The target was a member of the universal stress protein family from Actinomycetes.

Target sequence: MAGRIVVGVDGSEPSLKALTWAAGQAALTGDSLRAVIAWEYPASWTTAPGVPPDFNPELLAEQILDESLAKALDPAVAAGVTRTVVSGNPAQALIDQAEGASLLVVGDRGHSGFKAAVLGSVSTRVAQHAPCPVVVVRGA

Starting binder sequence: EEDELEVLAELFENPGGLNLIVYISEDAPEEKSHEIFNRIIPIFRRLRERYRERERERRRERQ

Co-folded model of the target and the binder:
Amino acid sequence: MAGRIVVGVDGSEPSLKALTWAAGQAALTGDSLRAVIAWEYPASWTTAPGVPPDFNPELLAEQILDESLAKALDPAVAAGVTRTVVSGNPAQALIDQAEGASLLVVGDRGHSGFKAAVLGSVSTRVAQHAPCPVVVVRGA
Amino acid sequence: EEDELEVLAELFENPGGLNLIVYISEDAPEEKSHEIFNRIIPIFRRLRERYRERERERRRERQ
Repeated sequence: MAGRIVVGVDGSEPSLKALTWAAGQAALTGDSLRAVIAWEYPASWTTAPGVPPDFNPELLAEQILDESLAKALDPAVAAGVTRTVVSGNPAQALIDQAEGASLLVVGDRGHSGFKAAVLGSVSTRVAQHAPCPVVVVRGA
Repeated sequence: EEDELEVLAELFENPGGLNLIVYISEDAPEEKSHEIFNRIIPIFRRLRERYRERERERRRERQ
């Protein structure tokens, strides 16, 4: 029975590299690929300039996921990816989606605007609680 | 220069048992990283099964 690879996407460069790697692995093993984006309501709308009044976080997450697939994968490969948009904490969403999966793939956010020490919280939580093997695609 | 490891694997215990974390450098050749990962996975599966057997034996010994 073919397995399922779950990859976390947030639109950052590390997540795009994780998505590319995950698709390559899925192609080698015949596993299906599920791309997951988790979306939380921003903590403060008043401190997020440029947020439109009709802001829809689910729609934005869908757009980020679609753009990520288009940037990271050939169109034929991207068409075969199961897209999953969830609301909630990103690490917990990935852990939940990894139940029954063969592999969970995440990016390291070390070069997408955060220091490596700050970025490690999602990867650390995922590693500590994932129900399947985890691949972390790291920046230099 | 030891910080330039292309692939690093760690075994990790969590509440669900023995698990595997593999760190892959974004600079690593993609084909090589897949090759190495696919060599590691069957080894991990054997280790996880041996770990599960030991946990079943430990549970029996306590009861």

All structures and effects on binding described here came from computational prediction and are plausible estimates rather than measurements.

## Design 1: positions 25, 33 and 37

Glutamine in place of binder Ser25, isoleucine in place of Ser33 and tryptophan in place of Phe37 were predicted to be highly detrimental relative to the reference (the best design so far, initially the starting binder). No reliable complex emerged. Originally, Ser33 hydrogen-bonded to target Trp21, and Phe37 lay against target Trp21, Gln25, Leu103 and Val135. Larger side chains may have crowded this patch.

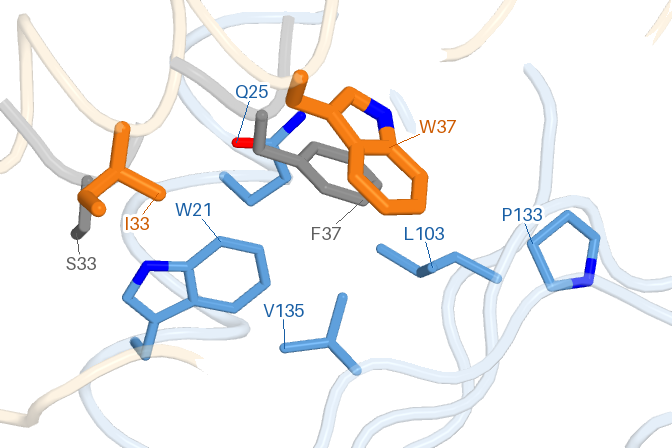
Binder Trp37 and Ile33 (orange) replacing Phe37 and Ser33 (gray), with target Trp21, Leu103 and Val135 (blue). In every panel, a dashed line is a polar contact in that particular model; the description keeps to bonds found in a majority of the models.

## Design 2: positions 12 and 38

With asparagine in place of binder Phe12 and histidine in place of Asn38, predicted engagement stayed about the same. Asn12 exchanged packing against target Ala127 and Gln128 for a hydrogen bond to the Ala127 backbone, while His38 lost the bond to target Gln25. Neither original interaction appeared essential, and the reference stood.

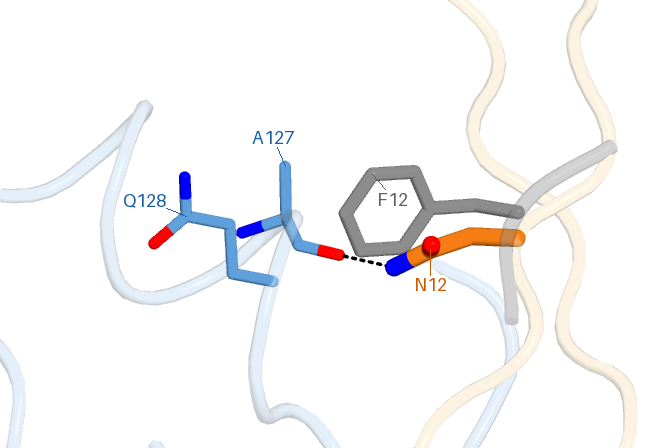
Asparagine in place of binder Phe12, with target Ala127 and Gln128.

## Design 3: positions 14, 20 and 38

Threonine in place of binder Asn14, tyrosine in place of Leu20 and threonine in place of Asn38 had a strongly unfavorable predicted effect. The binder could not be placed reliably, leaving the cause unresolved. Asn14 had bonded to the backbone of target Gln128 and Ala130, Leu20 had paired with target Val134, and Asn38 had bonded to target Gln25.

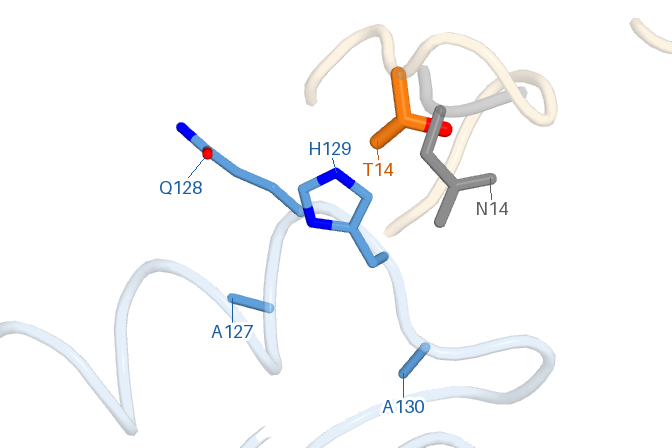
Threonine in place of binder Asn14, with target Ala127 through Ala130.

## Design 4: positions 33, 34 and 37

Tyrosine in place of both binder Ser33 and His34, with serine in place of Phe37, severely hurt predicted binding. Tyr33 traded its predecessor's hydrogen bond for packing along the target helix. Of His34's partners there (Trp21, Gly24, Gln25 and Leu28), Tyr34 kept only Leu28. Small, polar Ser37 lost the phenyl ring's contacts, probably leaving hydrophobic surface uncovered.

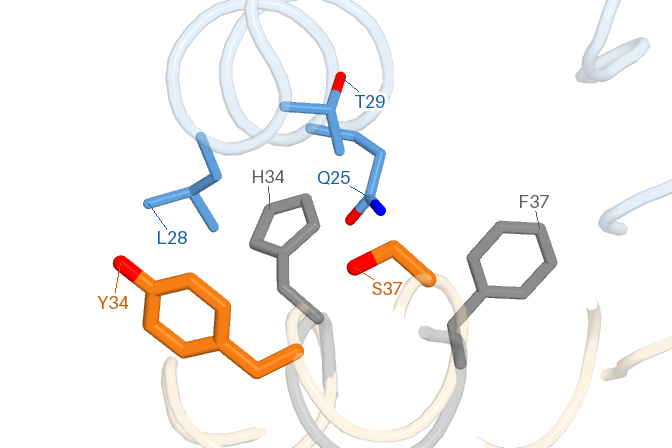
Binder Tyr34 and Ser37, with the old binder overlaid on the new pose, and target Gln25, Leu28 and Thr29.

## Design 5: positions 22 and 38

Methionine in place of binder Val22 and glutamine in place of Asn38 were predicted to be neutral and were not retained. Met22 added contact with target Val135 and preserved the backbone hydrogen bonds to target Val134 and Val136, which need no particular side chain. The amide of Gln38 still bonded to target Gln25.

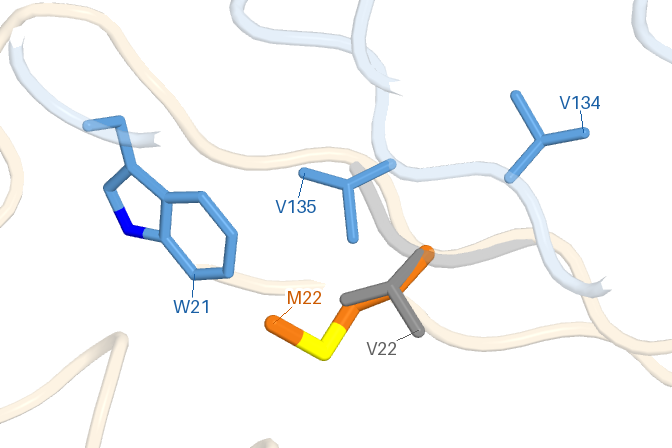
Methionine in place of binder Val22, with target Trp21, Val134 and Val135.

## Design 6: positions 19 and 38

With glutamine in place of binder Asn19 and histidine in place of Asn38, modelled engagement waned. Gln19 touched target Cys132 but lost the hydrogen bonds to the backbone of that residue and Ala130. His38 kept a bond to target Gln25 and had been tolerated in design 2, so the longer amide at position 19 was the likelier cause.

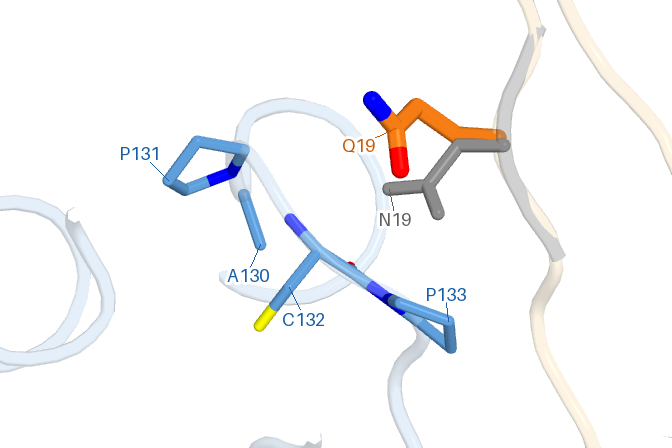
Glutamine in place of binder Asn19, with target Ala130 through Pro133.

## Design 7: positions 21, 26 and 30

Phenylalanine in place of binder Ile21, with leucine in place of both Glu26 and Glu30, had an unfavorable computed effect. Phe21 added contacts with target Leu119 and Val134, while position 30 remained peripheral. Leu26 lost the salt bridge to target Lys17 and packing against target Lys17, Arg138 and Gly139, meeting Val137 instead. The added hydrophobic contact apparently did not compensate.

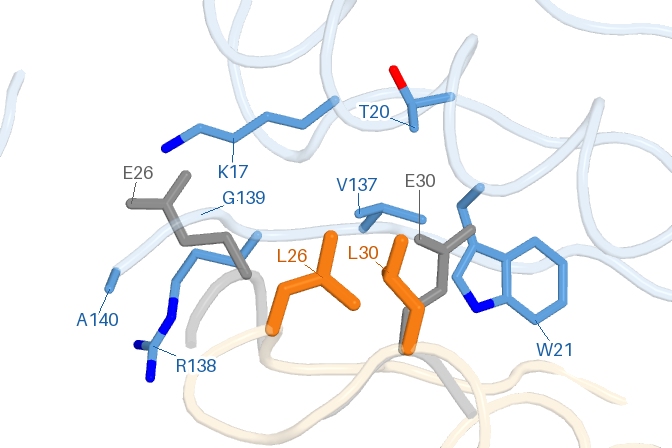
Leucines in place of binder Glu26 and Glu30, with target Lys17, Trp21, Val137 and Arg138.

## Design 8: positions 34 and 37

Serine in place of binder His34 and valine in place of Phe37 hurt predicted binding. Ser34 kept the hydrogen bond to target Gln25 but none of the ring's packing. Val37 still reached target Trp21 and Val135 but not Gln25 or Leu103. Both residues were probably too small to cover this surface.

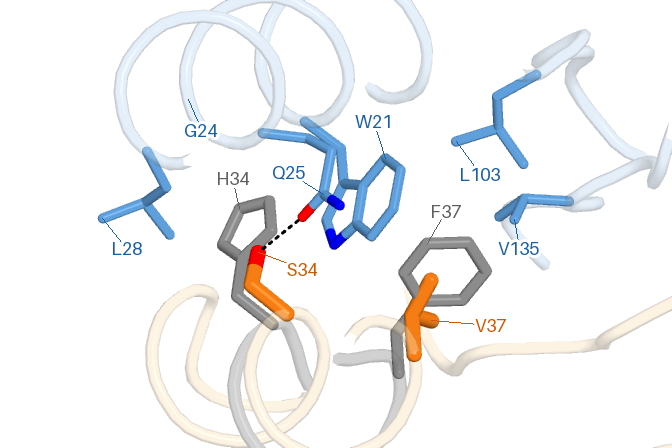
Serine and valine in place of binder His34 and Phe37, with target Trp21, Gln25, Leu103 and Val135.

## Design 9: positions 1 and 16

Asparagine in place of binder Glu1 and histidine in place of Gly16 were predicted to be beneficial. Where glycine had made no lasting contact, His16 hydrogen-bonded to the backbone of target His129 and rested against Ala130 and Pro131. Position 1 stayed off the interface, so His16 probably supplied the gain, despite binder Glu26 losing its salt bridge. This design became the reference.

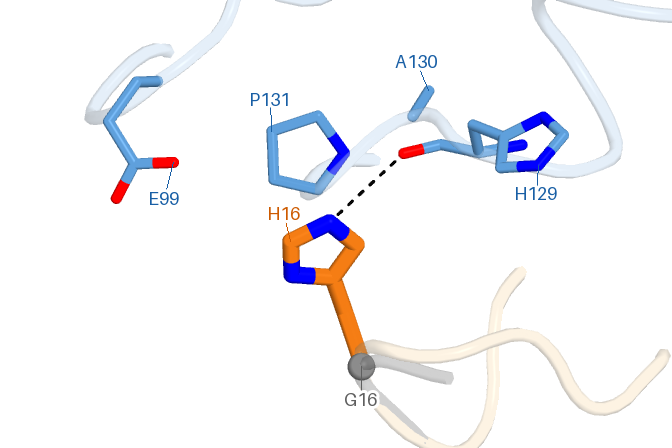
Histidine in place of binder Gly16, with target His129, Ala130 and Pro131.

## Design 10: positions 12 and 26

With isoleucine in place of binder Phe12 and aspartate in place of Glu26, predicted engagement was essentially unchanged. Asp26 restored the salt bridge to target Lys17 and bonded to the backbone of target Ala140, while Ile12 largely withdrew from target Ala127. These effects were either small or offsetting, and neither mutation was kept.

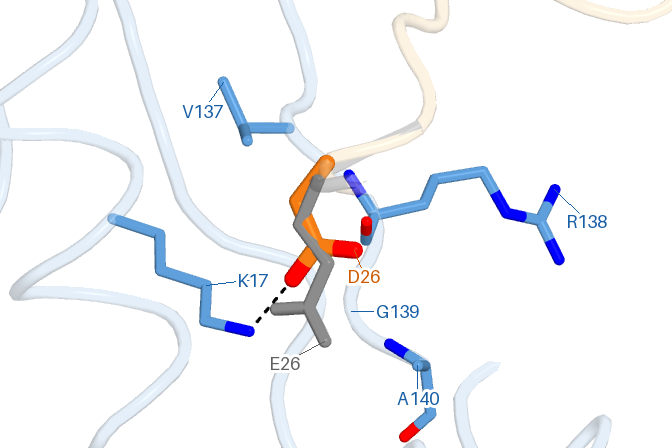
Aspartate in place of binder Glu26, with target Lys17, Arg138 and Ala140.

## Design 11: positions 15 and 21

Glutamate in place of binder Pro15 and valine in place of Ile21 had a favorable predicted effect. Proline had only grazed target His129, whereas Glu15 lay against it and formed a hydrogen bond. Val21 kept target Ala127 and exchanged Val136 for Val134. Either the polar contact or the altered hydrophobic fit could have helped, and both mutations entered the reference.

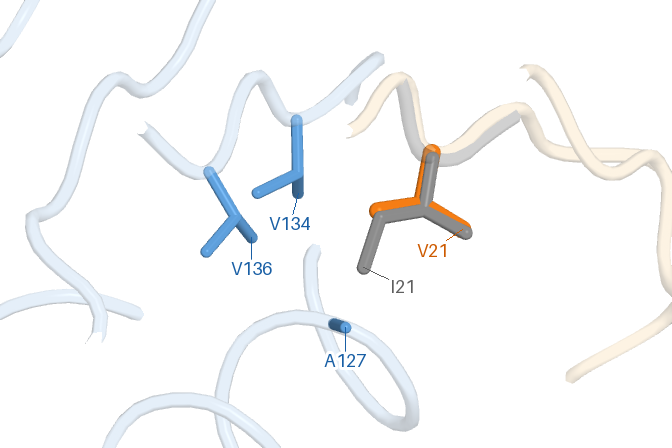
Valine in place of binder Ile21, with target Ala127, Val134 and Val136.

## Design 12: positions 12 and 44

Glutamine in place of binder Phe12 and valine in place of Phe44 hurt modelled binding. Gln12 gave up most contact with target Ala127 and Gln128, and the shorter Val44 no longer reached target Pro133. Because position 12 had tolerated other substitutions, losing the aromatic ring against the proline was the more plausible cause.

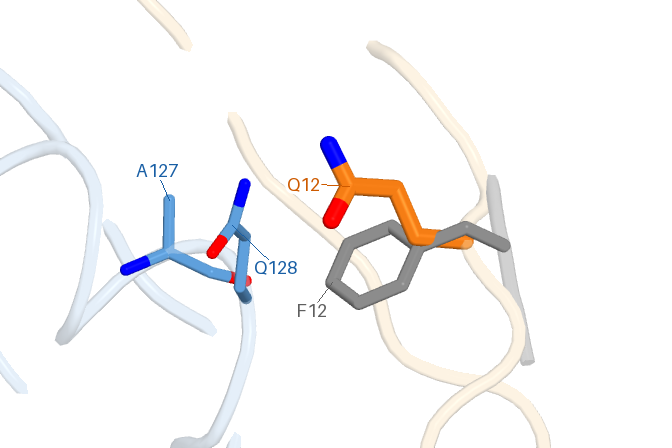
Glutamine in place of binder Phe12, with target Ala127 and Gln128.

## Design 13: positions 12, 14 and 26

Valine in place of binder Phe12, tyrosine in place of Asn14 and tryptophan in place of Glu26 were predicted to be detrimental. Val12 made little contact, while Trp26 added target Pro14 and Val137. Tyr14 lost the bond to target Gln128 and lay against target His129, whose bonds to binder Glu15 and His16 disappeared. Its ring may have disrupted this network.

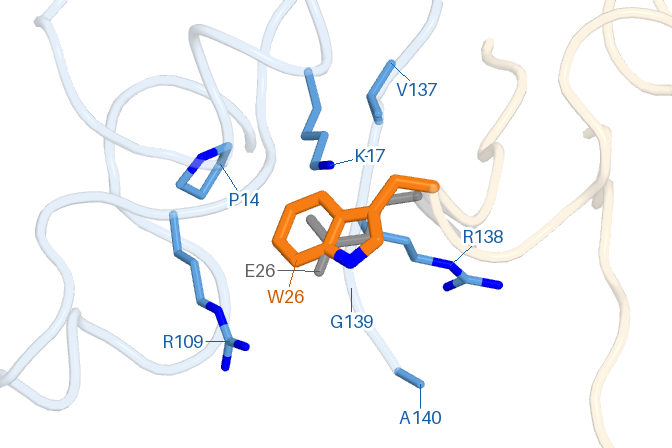
Tryptophan in place of binder Glu26, with target Pro14, Lys17, Val137 and Arg138.

## Design 14: positions 19 and 23

With phenylalanine in place of binder Asn19 and leucine in place of Tyr23, predicted engagement fell sharply. Lacking an amide, Phe19 lost the bonds to target Ala130 and Cys132. Leu23 retained target Val136 but not Arg138, which also lost its backbone bond to binder Glu26. The binder strand appeared to have loosened at both ends.

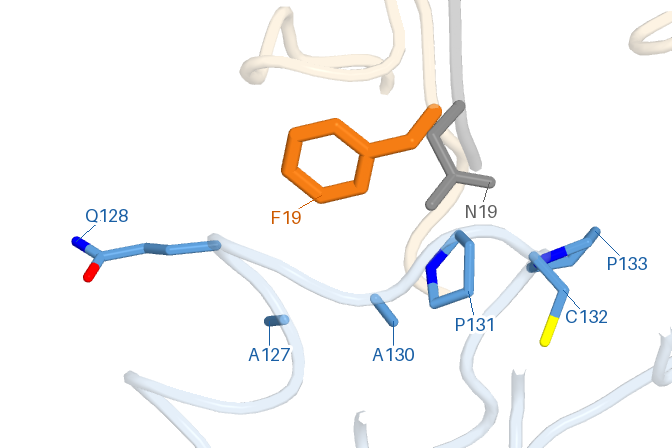
Phenylalanine in place of binder Asn19, with target Ala127, Ala130 and Cys132.

## Design 15: positions 12, 26 and 41

Valine in place of binder Phe12, alanine in place of Glu26 and methionine in place of Ile41 had a favorable computed effect. Val12 lost packing, Ala26 kept contact with target Lys17 and the backbone bond to Arg138, and Met41, like isoleucine, met target Pro133. Binder Asn19, Tyr23 and Asp27 gained packing against target Cys132, Leu119 and Ala140, respectively. A better overall fit may explain the gain, though no single mutation could be credited. All three entered the reference.

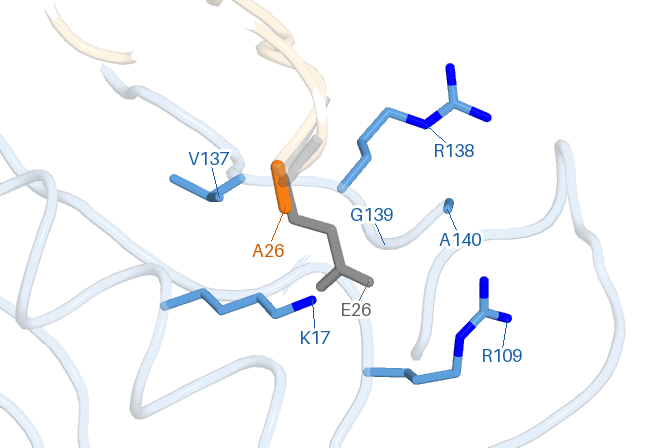
Alanine in place of binder Glu26, with target Lys17, Arg138 and Ala140.

## Design 16: positions 3, 25 and 36

Threonine in place of binder Asp3, glutamate in place of Ser25 and valine in place of Ile36 were neutral for predicted binding. Glu25 formed a salt bridge with target Arg138, which serine had only brushed, and the other positions made no stable contact. The reference was retained.

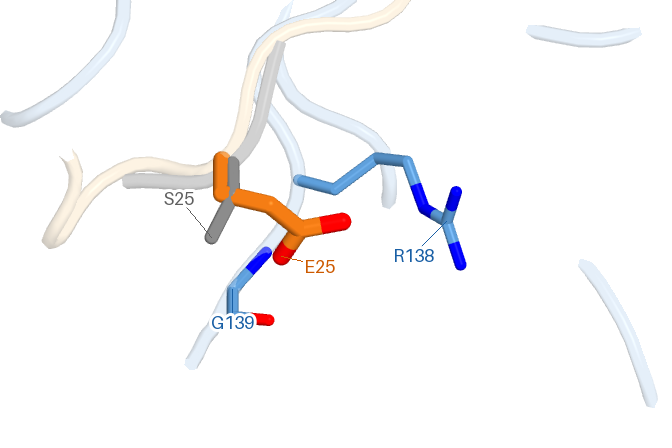
Glutamate in place of binder Ser25, with target Arg138 and Gly139.

## Design 17: positions 20 and 33

Asparagine in place of binder Leu20 and tyrosine in place of Ser33 were predicted to be highly detrimental. No dependable complex was obtained. Asparagine, a poorer strand former, may have disturbed pairing with target Val134, or tyrosine may have been too large where serine had bonded to target Trp21.

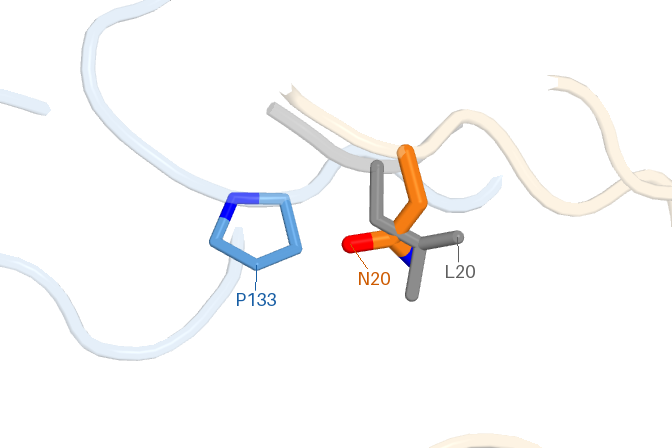
Asparagine in place of binder Leu20, with target Pro133.

## Design 18: positions 2, 25 and 32

With leucine in place of binder Glu2 and glutamate in place of both Ser25 and Lys32, modelled engagement held about level. Positions 2 and 32 stayed off the interface, and Glu25 again formed a salt bridge with target Arg138. Competition from water may limit such a pair's value. The mutations were not kept.

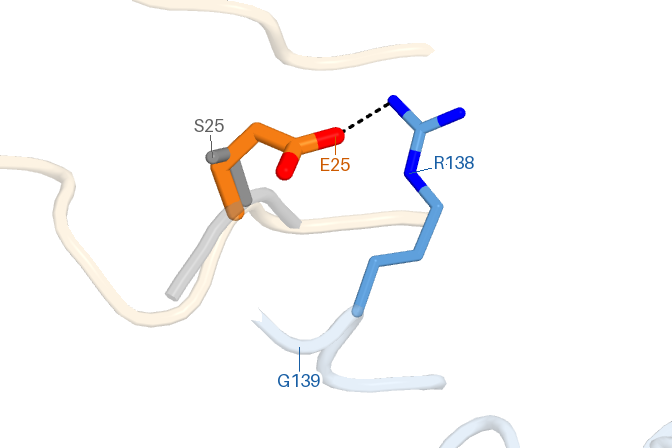
Glutamate in place of binder Ser25, shown with target Arg138 and Gly139.

## Final design and target preferences

Design 15 was the best overall and was predicted to bind far better than the starting binder. It carried the new residues Asn1, Val12, Glu15, His16, Val21, Ala26 and Met41.

Final binder sequence: NEDELEVLAELVENEHGLNLVVYISADAPEEKSHEIFNRIMPIFRRLRERYRERERERRRERQ

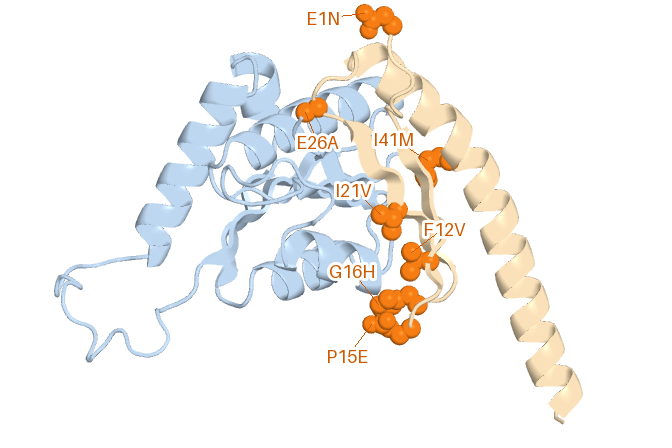
The final complex, with the target pale blue, the binder pale orange and side chains differing from the start as orange spheres.

The predictions favored a binder strand whose backbone paired with target Val134, Val136 and Arg138 through positions 20, 22, 24 and 26, with Val21, Tyr23 and Ile24 supplying hydrophobic packing. Along target Gln128 to Cys132, they favored hydrogen-bonding side chains: short amides at binder positions 14 and 19, glutamate at 15 and histidine at 16. On the binder helix, they favored small, polar Ser33 and the rings of His34 and Phe37 around target Trp21, with hydrophobic Met41 and Phe44 against target Pro133.

Mutations were always combined, so individual preferences remained inferences. The predictions disfavored designs that replaced binder Asn14, Asn19 or Leu20, enlarged Ser33, changed the size of His34 or Phe37, shortened Phe44, or put a large hydrophobic residue at position 26. Binder positions 12 and 38 were more permissive, and added salt bridges to target Lys17 or Arg138 brought no evident predicted gain.